The binder, a nanobody, covered a surface of the ribonuclease P protein component from a Bacteroidales bacterium that was made up of part of a helix, the face of several strands and the loops beside them. The changes in binding described here all came from computation, as did the structures, and none was measured.

Target sequence: MTTGFTGMTITRETFKKAERLSSRKTITKLFESGNTLFTRYFKVIWAESETDSPFPARIAFAVPKKRIRHAVIRNLLKRRIREAYRKNKYPFYKFLVSENIQIALMVIFRKDTIEEYSTLEKAVREMLGRISSEIREKRY

Starting nanobody sequence: QVQLVESGGGLVQPGGRLRLSCAASGFTLPPNFRQWYRQSPGTERELVAAIRLGEGNTDYGDSVKGRFTISRDNAKTTVYLEMNSLKPEDTATYYCSADVYIDEYWGRGTQVTVSS

The predicted pose of the binder on its target:
């Protein structure tokens, strides 16, 4: 993580490779024993997962083929959801850092309709708030 | 080929009970989750219950919590939905589903009708 005059880090609206959840072993463990919550738009699976990453979260986004048949539409939705996360993750990251926790997170779209960016952005904010609440509950 | 077959639907009076079954076969990788959804005409498909096949953890939709119970057999190929204290608003087509990671598989559904 870089700060200062030449670089922006946690306060920038970027999405770096180190923020991506790609480890097959971690993903498998997540589906086996991760915490699950459902919102109107997402099925979310998360767990504590310590790494050497400077970021407190590693996240993957999925739009199931059986929900959205056309690949172009799935890619569009995935881009919109990722963009919404990218723009809204900073308060969530500050929370995770304040709790001294790193997590792995799988976000699965659960509608079969194309959703506008503004709808997905509200849904992502809600989702992050609910994950934060669950983390508090489990630690106390 | 993956198959999910629901059974046990039918017509029942308010306050009644039903047990739905969903048999699964043809999976190359074992499912992580099994679920029940329902849908009434003109509405979105809504989650009723979910079970994580490994650990057995369950989750329920708010409208059915305390009345419905999801369970599985020892072989983890069949899941059940015990429906108690049925209400007219529980009338719907009930679908079972299975997740292999992000891949969803669906049954054809079974009708449950709750009327006096």

Residues were numbered sequentially along each chain, without an antibody numbering scheme. Each candidate was made by swapping nanobody residues in the template, the best design up to that point, and was compared with it.

The first candidate had asparagine in place of Gly54 and methionine in place of Asp59, both in CDR2, and valine in place of Ile102 in CDR3. The old residues had no assignable contacts, since the starting design could not be placed reliably on the target. The candidate was superior by the score and became the template. Met59 now lay against the target's Thr36 and Phe38, and Val102 against its Ala62 and Ile108, while Asn54 made no lasting contact. Nonpolar side chains plausibly suited these largely hydrophobic strand positions, although no swap could be credited individually.

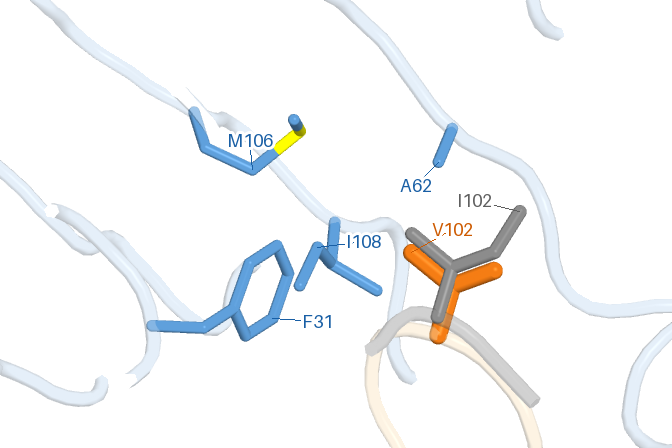
Valine in place of Ile102 near target Phe31, Ala62, Met106 and Ile108, with the old side chain in gray, the new one in orange and target residues in blue. Here and below, any dashes link polar atoms that lie close in one sampled model; a bond that most other predictions lack is treated as absent in the text.

Alanine was then put in place of Tyr105, a CDR3 residue that only grazed the target's Lys66. This swap was predicted to be very harmful, and no dependable binding position remained. So light a contact did not explain the loss; the tyrosine may have supported the shape of the loop.

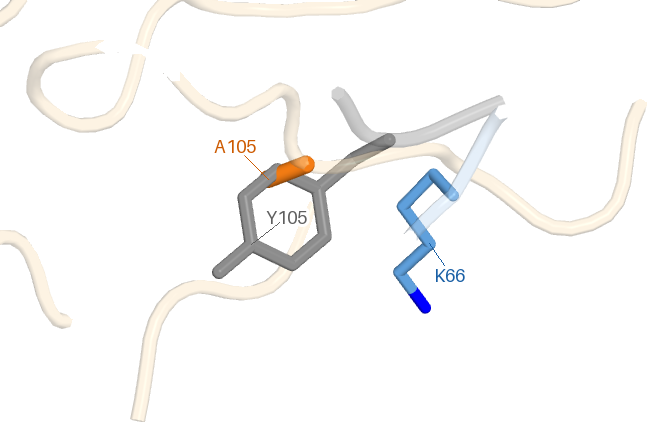
Alanine in place of Tyr105, with target Lys66.

Another candidate combined glycine in place of Ala50, phenylalanine in place of Met59 and proline in place of Tyr105. Ala50, in CDR2, had brushed the target's Phe38, Met59 had rested on Thr36 and Phe38, and Tyr105 had skimmed Lys66. The result was far inferior by the score, with its placement uncertain. Losing Tyr105 might have sufficed, as with alanine, but a more flexible backbone at 50 or a rigid ring at 59 could also have contributed.

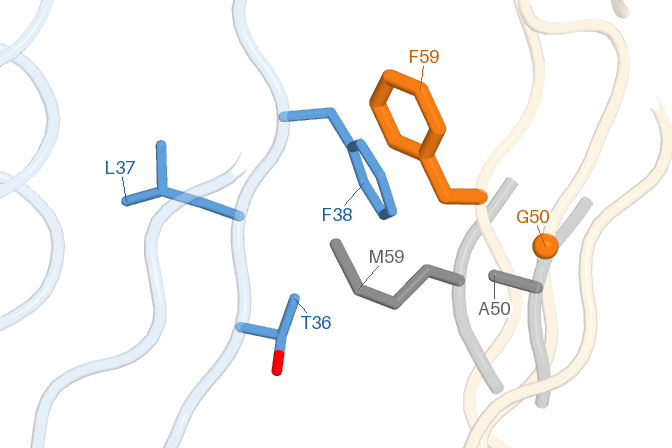
Phenylalanine in place of Met59 and glycine in place of Ala50, with target Thr36, Leu37 and Phe38.

Aspartate in place of Asn32, lysine in place of Tyr101 and methionine in place of Val102 were introduced together. Asn32 of CDR1 and Tyr101 of CDR3 had both leaned on the target's Phe31, and Val102 on Ala62 and Ile108. The combination was predicted to impair binding severely, and it yielded no trustworthy complex. Two charges beside an aromatic ring and a longer side chain at 102 were all possible causes.

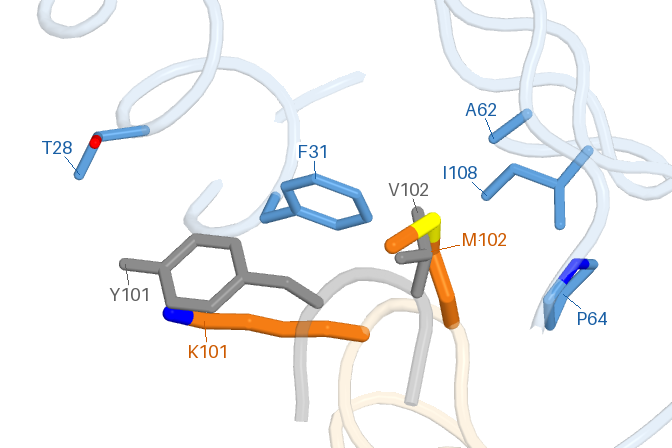
Methionine in place of Val102 and lysine in place of Tyr101, with target Thr28, Phe31, Ala62, Pro64 and Ile108.

The next candidate carried tyrosine in place of Arg52, arginine in place of Val102 and phenylalanine in place of Glu104. Arg52, in CDR2, had hydrogen-bonded to the target's Thr36 and to the backbone of Phe31, Glu32 and Gly34, while lying against Glu32 and Ser33. Val102 had covered Ala62 and Ile108. Glu104, in CDR3, had touched Pro64 and Arg67, with a salt bridge to Arg67 and a backbone hydrogen bond to Lys66. This candidate was expected to be a much weaker binder and could not be positioned with confidence. It removed a salt bridge, put a charge at a hydrophobic patch and replaced a versatile hydrogen-bond donor, any of which might have been responsible.

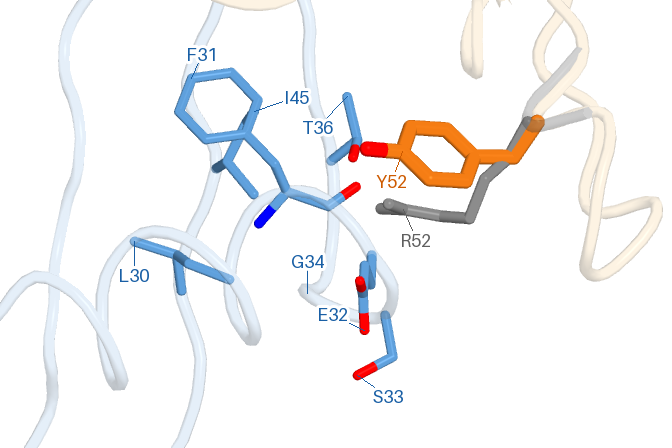
Tyrosine in place of Arg52, laid onto the earlier design's pose, with target Leu30 through Gly34, Thr36 and Ile45.

Glutamine in place of Arg52 was tested alone, altering the same network around the target's Phe31 through Gly34 and Thr36. It was predicted to improve binding greatly and was carried forward. Gln52 kept the hydrogen bonds to the backbone of Phe31 and Gly34 and the packing on Glu32 and Ser33, but gave up the bonds to Glu32 and Thr36. Elsewhere, the nanobody's Asn54 settled against target Glu32 and its Trp106 against Lys66, while its Tyr37 lost a hydrogen bond to Arg110. The shorter, neutral side chain may have let the nanobody seat more comfortably on this basic protein, even with fewer hydrogen bonds.

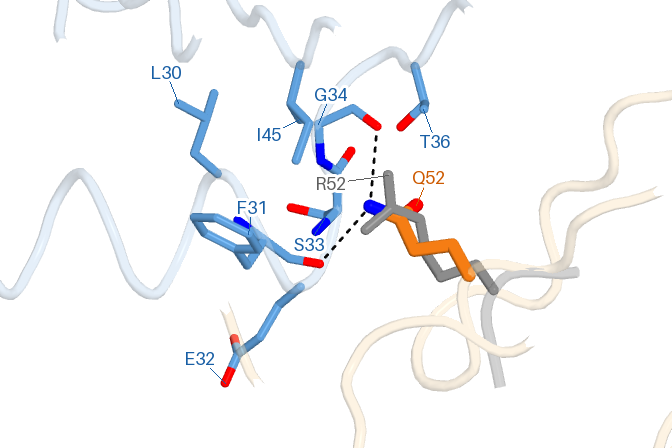
Glutamine in place of Arg52, with target Leu30 through Gly34, Thr36 and Ile45.

In CDR1, glutamate was put in place of Leu29, which had no persistent contact with the target. The swap was predicted to be helpful, and this candidate became the template. Glu29 made no persistent contact either, so direct interactions did not account for the gain. Long-range attraction to the positively charged target was one possibility.

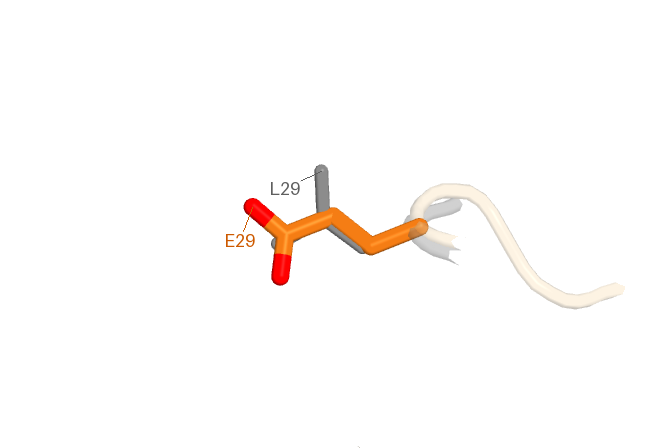
Glutamate in place of Leu29, with no target residue near enough to be drawn.

Threonine in place of Asp99 altered a CDR3 residue that formed a salt bridge with the target's Lys43. By the score, the candidate was far inferior. Thr99 still hydrogen-bonded to Lys43, but the nanobody's Glu104 no longer rested on Pro64. A neutral hydroxyl was apparently a poor substitute for the charge pair, which may also have held CDR3 in position.

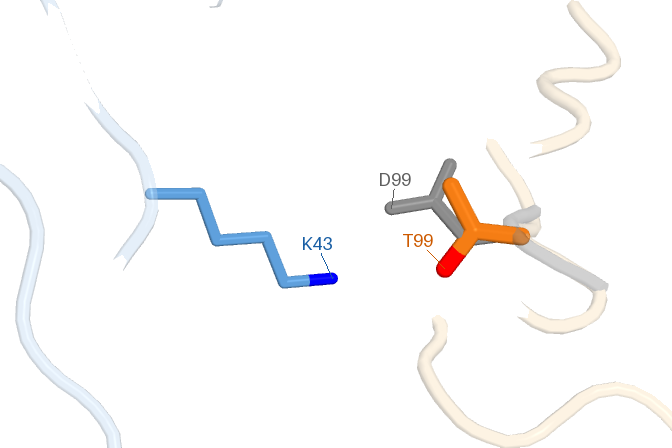
Threonine in place of Asp99, with target Lys43.

A CDR2 candidate had arginine in place of Gln52, asparagine in place of Glu55 and aspartate in place of Met59. Gln52 had engaged the target's Phe31 through Gly34, Glu55 had lain against Ser33, and Met59 against Thr36 and Phe38. Together the swaps were predicted to be highly harmful. Arg52 bonded to Thr36 and the backbone of Leu30, Phe31 and Gly34, Asn55 only brushed Glu32, and Asp59 kept Phe38 but lost Thr36. Both the return of arginine and a carboxylate against an aromatic ring probably carried a cost, though their shares could not be separated.

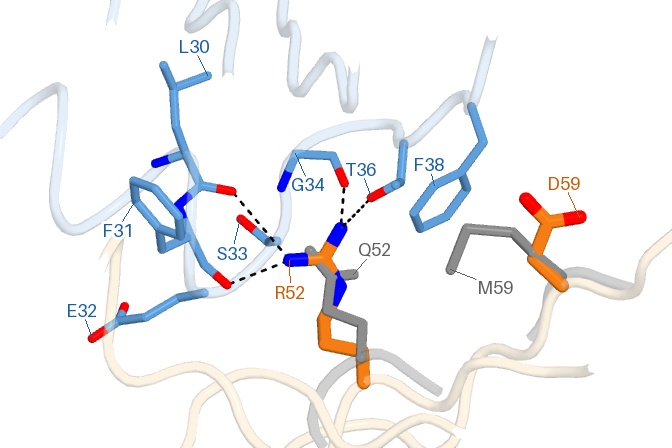
Arginine in place of Gln52 and aspartate in place of Met59, with target Leu30 through Gly34, Thr36 and Phe38.

Arginine was next put in place of Asn57, a CDR2 residue with no stable target contact. A weaker binder was expected from this swap. Arg57 gained a hydrogen bond to the backbone of target Gly34, but the nanobody's Gln52 lost its packing on Glu32. The new bond may have come at the price of disturbing that neighbour and adding positive charge.

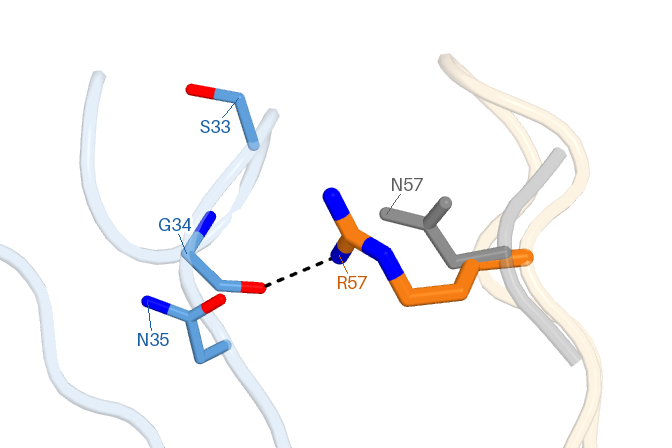
Arginine in place of Asn57, with target Ser33, Gly34 and Asn35.

Phenylalanine in place of Tyr101 removed the hydroxyl from the ring that sat on the target's Phe31. This was predicted to impair binding. Phe101 touched Ile27 and Thr28 as well as Phe31, so the contacts offered no ready explanation. The hydroxyl may have helped to orient the ring or suited a partly exposed site.

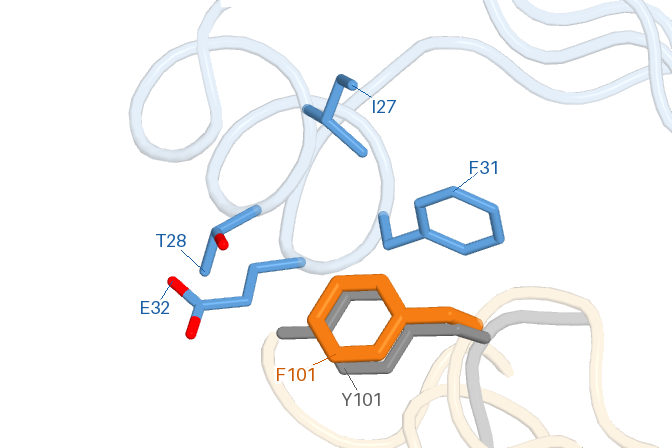
Phenylalanine in place of Tyr101, with target Ile27, Thr28, Phe31 and Glu32.

Valine was put in place of Glu55, which lay against the target's Ser33. The swap was predicted to be harmless but brought no clear gain, and the template was kept. Val55 made the same contact, which suggested that this position did not need a charge.

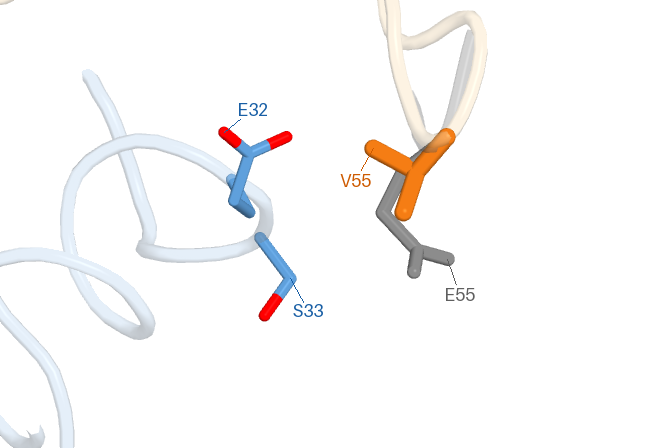
Valine in place of Glu55, with target Glu32 and Ser33.

Alanine in place of Thr58 changed a CDR2 residue that made no regular contact with the target. The candidate was about level with the template by the score and was not adopted. Ala58 likewise stayed clear of the target, probably leaving the interface undisturbed.

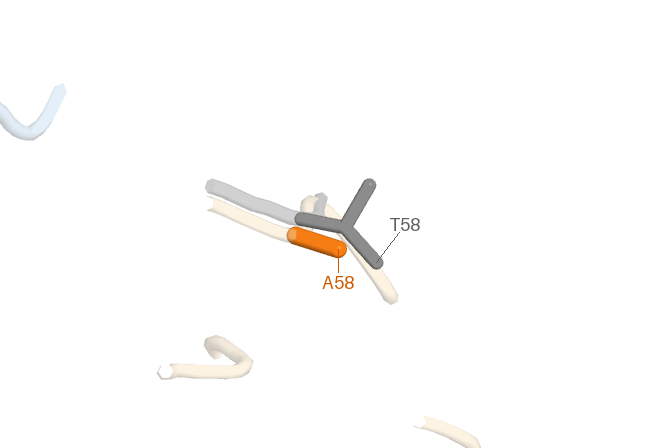
Alanine in place of Thr58, with no target residue within drawing range.

Asparagine was tried in place of Tyr101, the aromatic partner of the target's Phe31. The candidate was expected to be a far weaker binder, and no reliable arrangement of the two proteins emerged. A small polar amide presumably could not supply the broad packing surface of a ring.

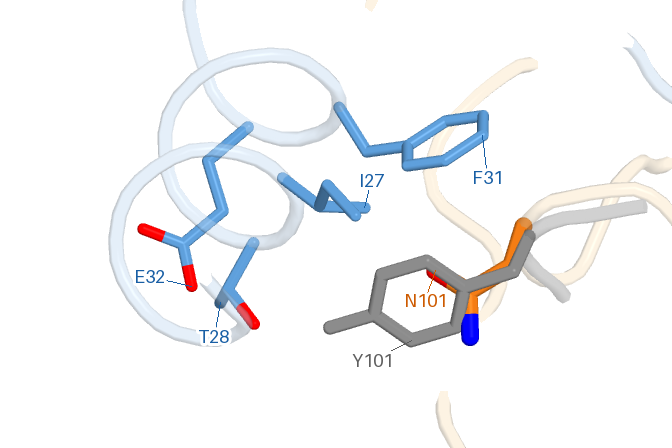
Asparagine in place of Tyr101, with target Ile27, Thr28, Phe31 and Glu32.

Tryptophan in place of Phe33 enlarged a CDR1 residue that nestled among the target's Phe31, Thr36, Lys43 and Ile45. Binding was predicted to be greatly impaired, and the nanobody no longer had a well-defined position. The site probably fitted a single ring and lacked room for an indole.

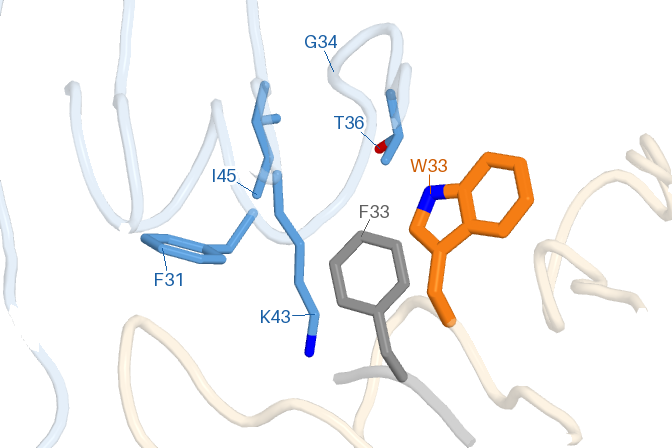
Tryptophan in place of Phe33, with target Phe31, Gly34, Thr36, Lys43 and Ile45.

Arginine in place of Tyr101 put a charged side chain where the ring had met the target's Phe31. It was far inferior by the score and gave no credible placement. Taken with the other swaps at 101, this suggested that the position needed an aromatic ring, preferably tyrosine's, and that length alone could not replace it.

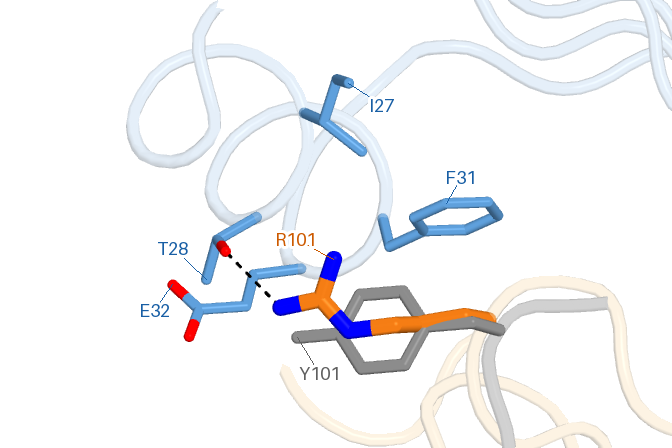
Arginine in place of Tyr101, with target Ile27, Thr28, Phe31 and Glu32.

The best design overall carried Glu29, Gln52, Asn54, Met59 and Val102. It was far superior to the starting nanobody by the score, and its interface was predicted with confidence.

Final nanobody sequence: QVQLVESGGGLVQPGGRLRLSCAASGFTEPPNFRQWYRQSPGTERELVAAIQLNEGNTMYGDSVKGRFTISRDNAKTTVYLEMNSLKPEDTATYYCSADVYVDEYWGRGTQVTVSS

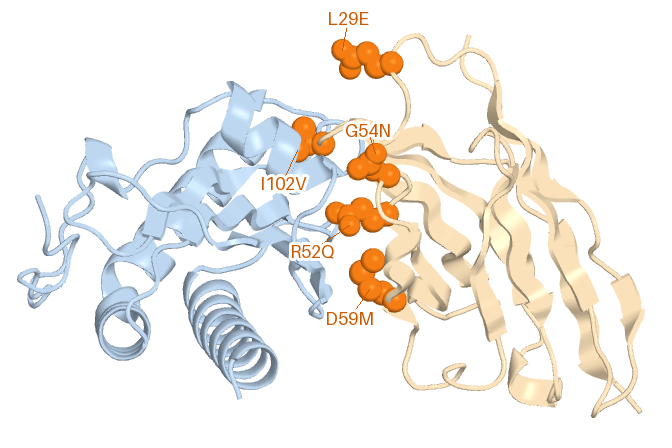
The whole final complex, with the target in pale blue, the nanobody in pale orange and the side chains that differed from the start as orange spheres.

The predictions favored a hydrophobic centre, with the nanobody's Phe33 and Tyr101 against target Phe31, joined there by Asn32. Nonpolar Leu47, Ala50 and Met59 covered target Phe38, and a compact Val102 covered Ala62 and Ile108, although these were not tested singly. At the exposed target backbone of Phe31 and Gly34, the preferred partner was a neutral glutamine at 52. Acidic nanobody residues met the basic ones of the target: Asp99 with Lys43, Glu104 with Arg67 and framework Glu44 with Lys111, of which only the first was tested alone. Glutamate at 29 and tyrosine at 105 were also favored despite little or no contact, whereas positions 55 and 58 tolerated the swaps tried. The predictions argued against arginine at 52, 57 or 101, a larger ring at 33, neutralizing Asp99 and replacing Tyr101, even where a swap added contacts.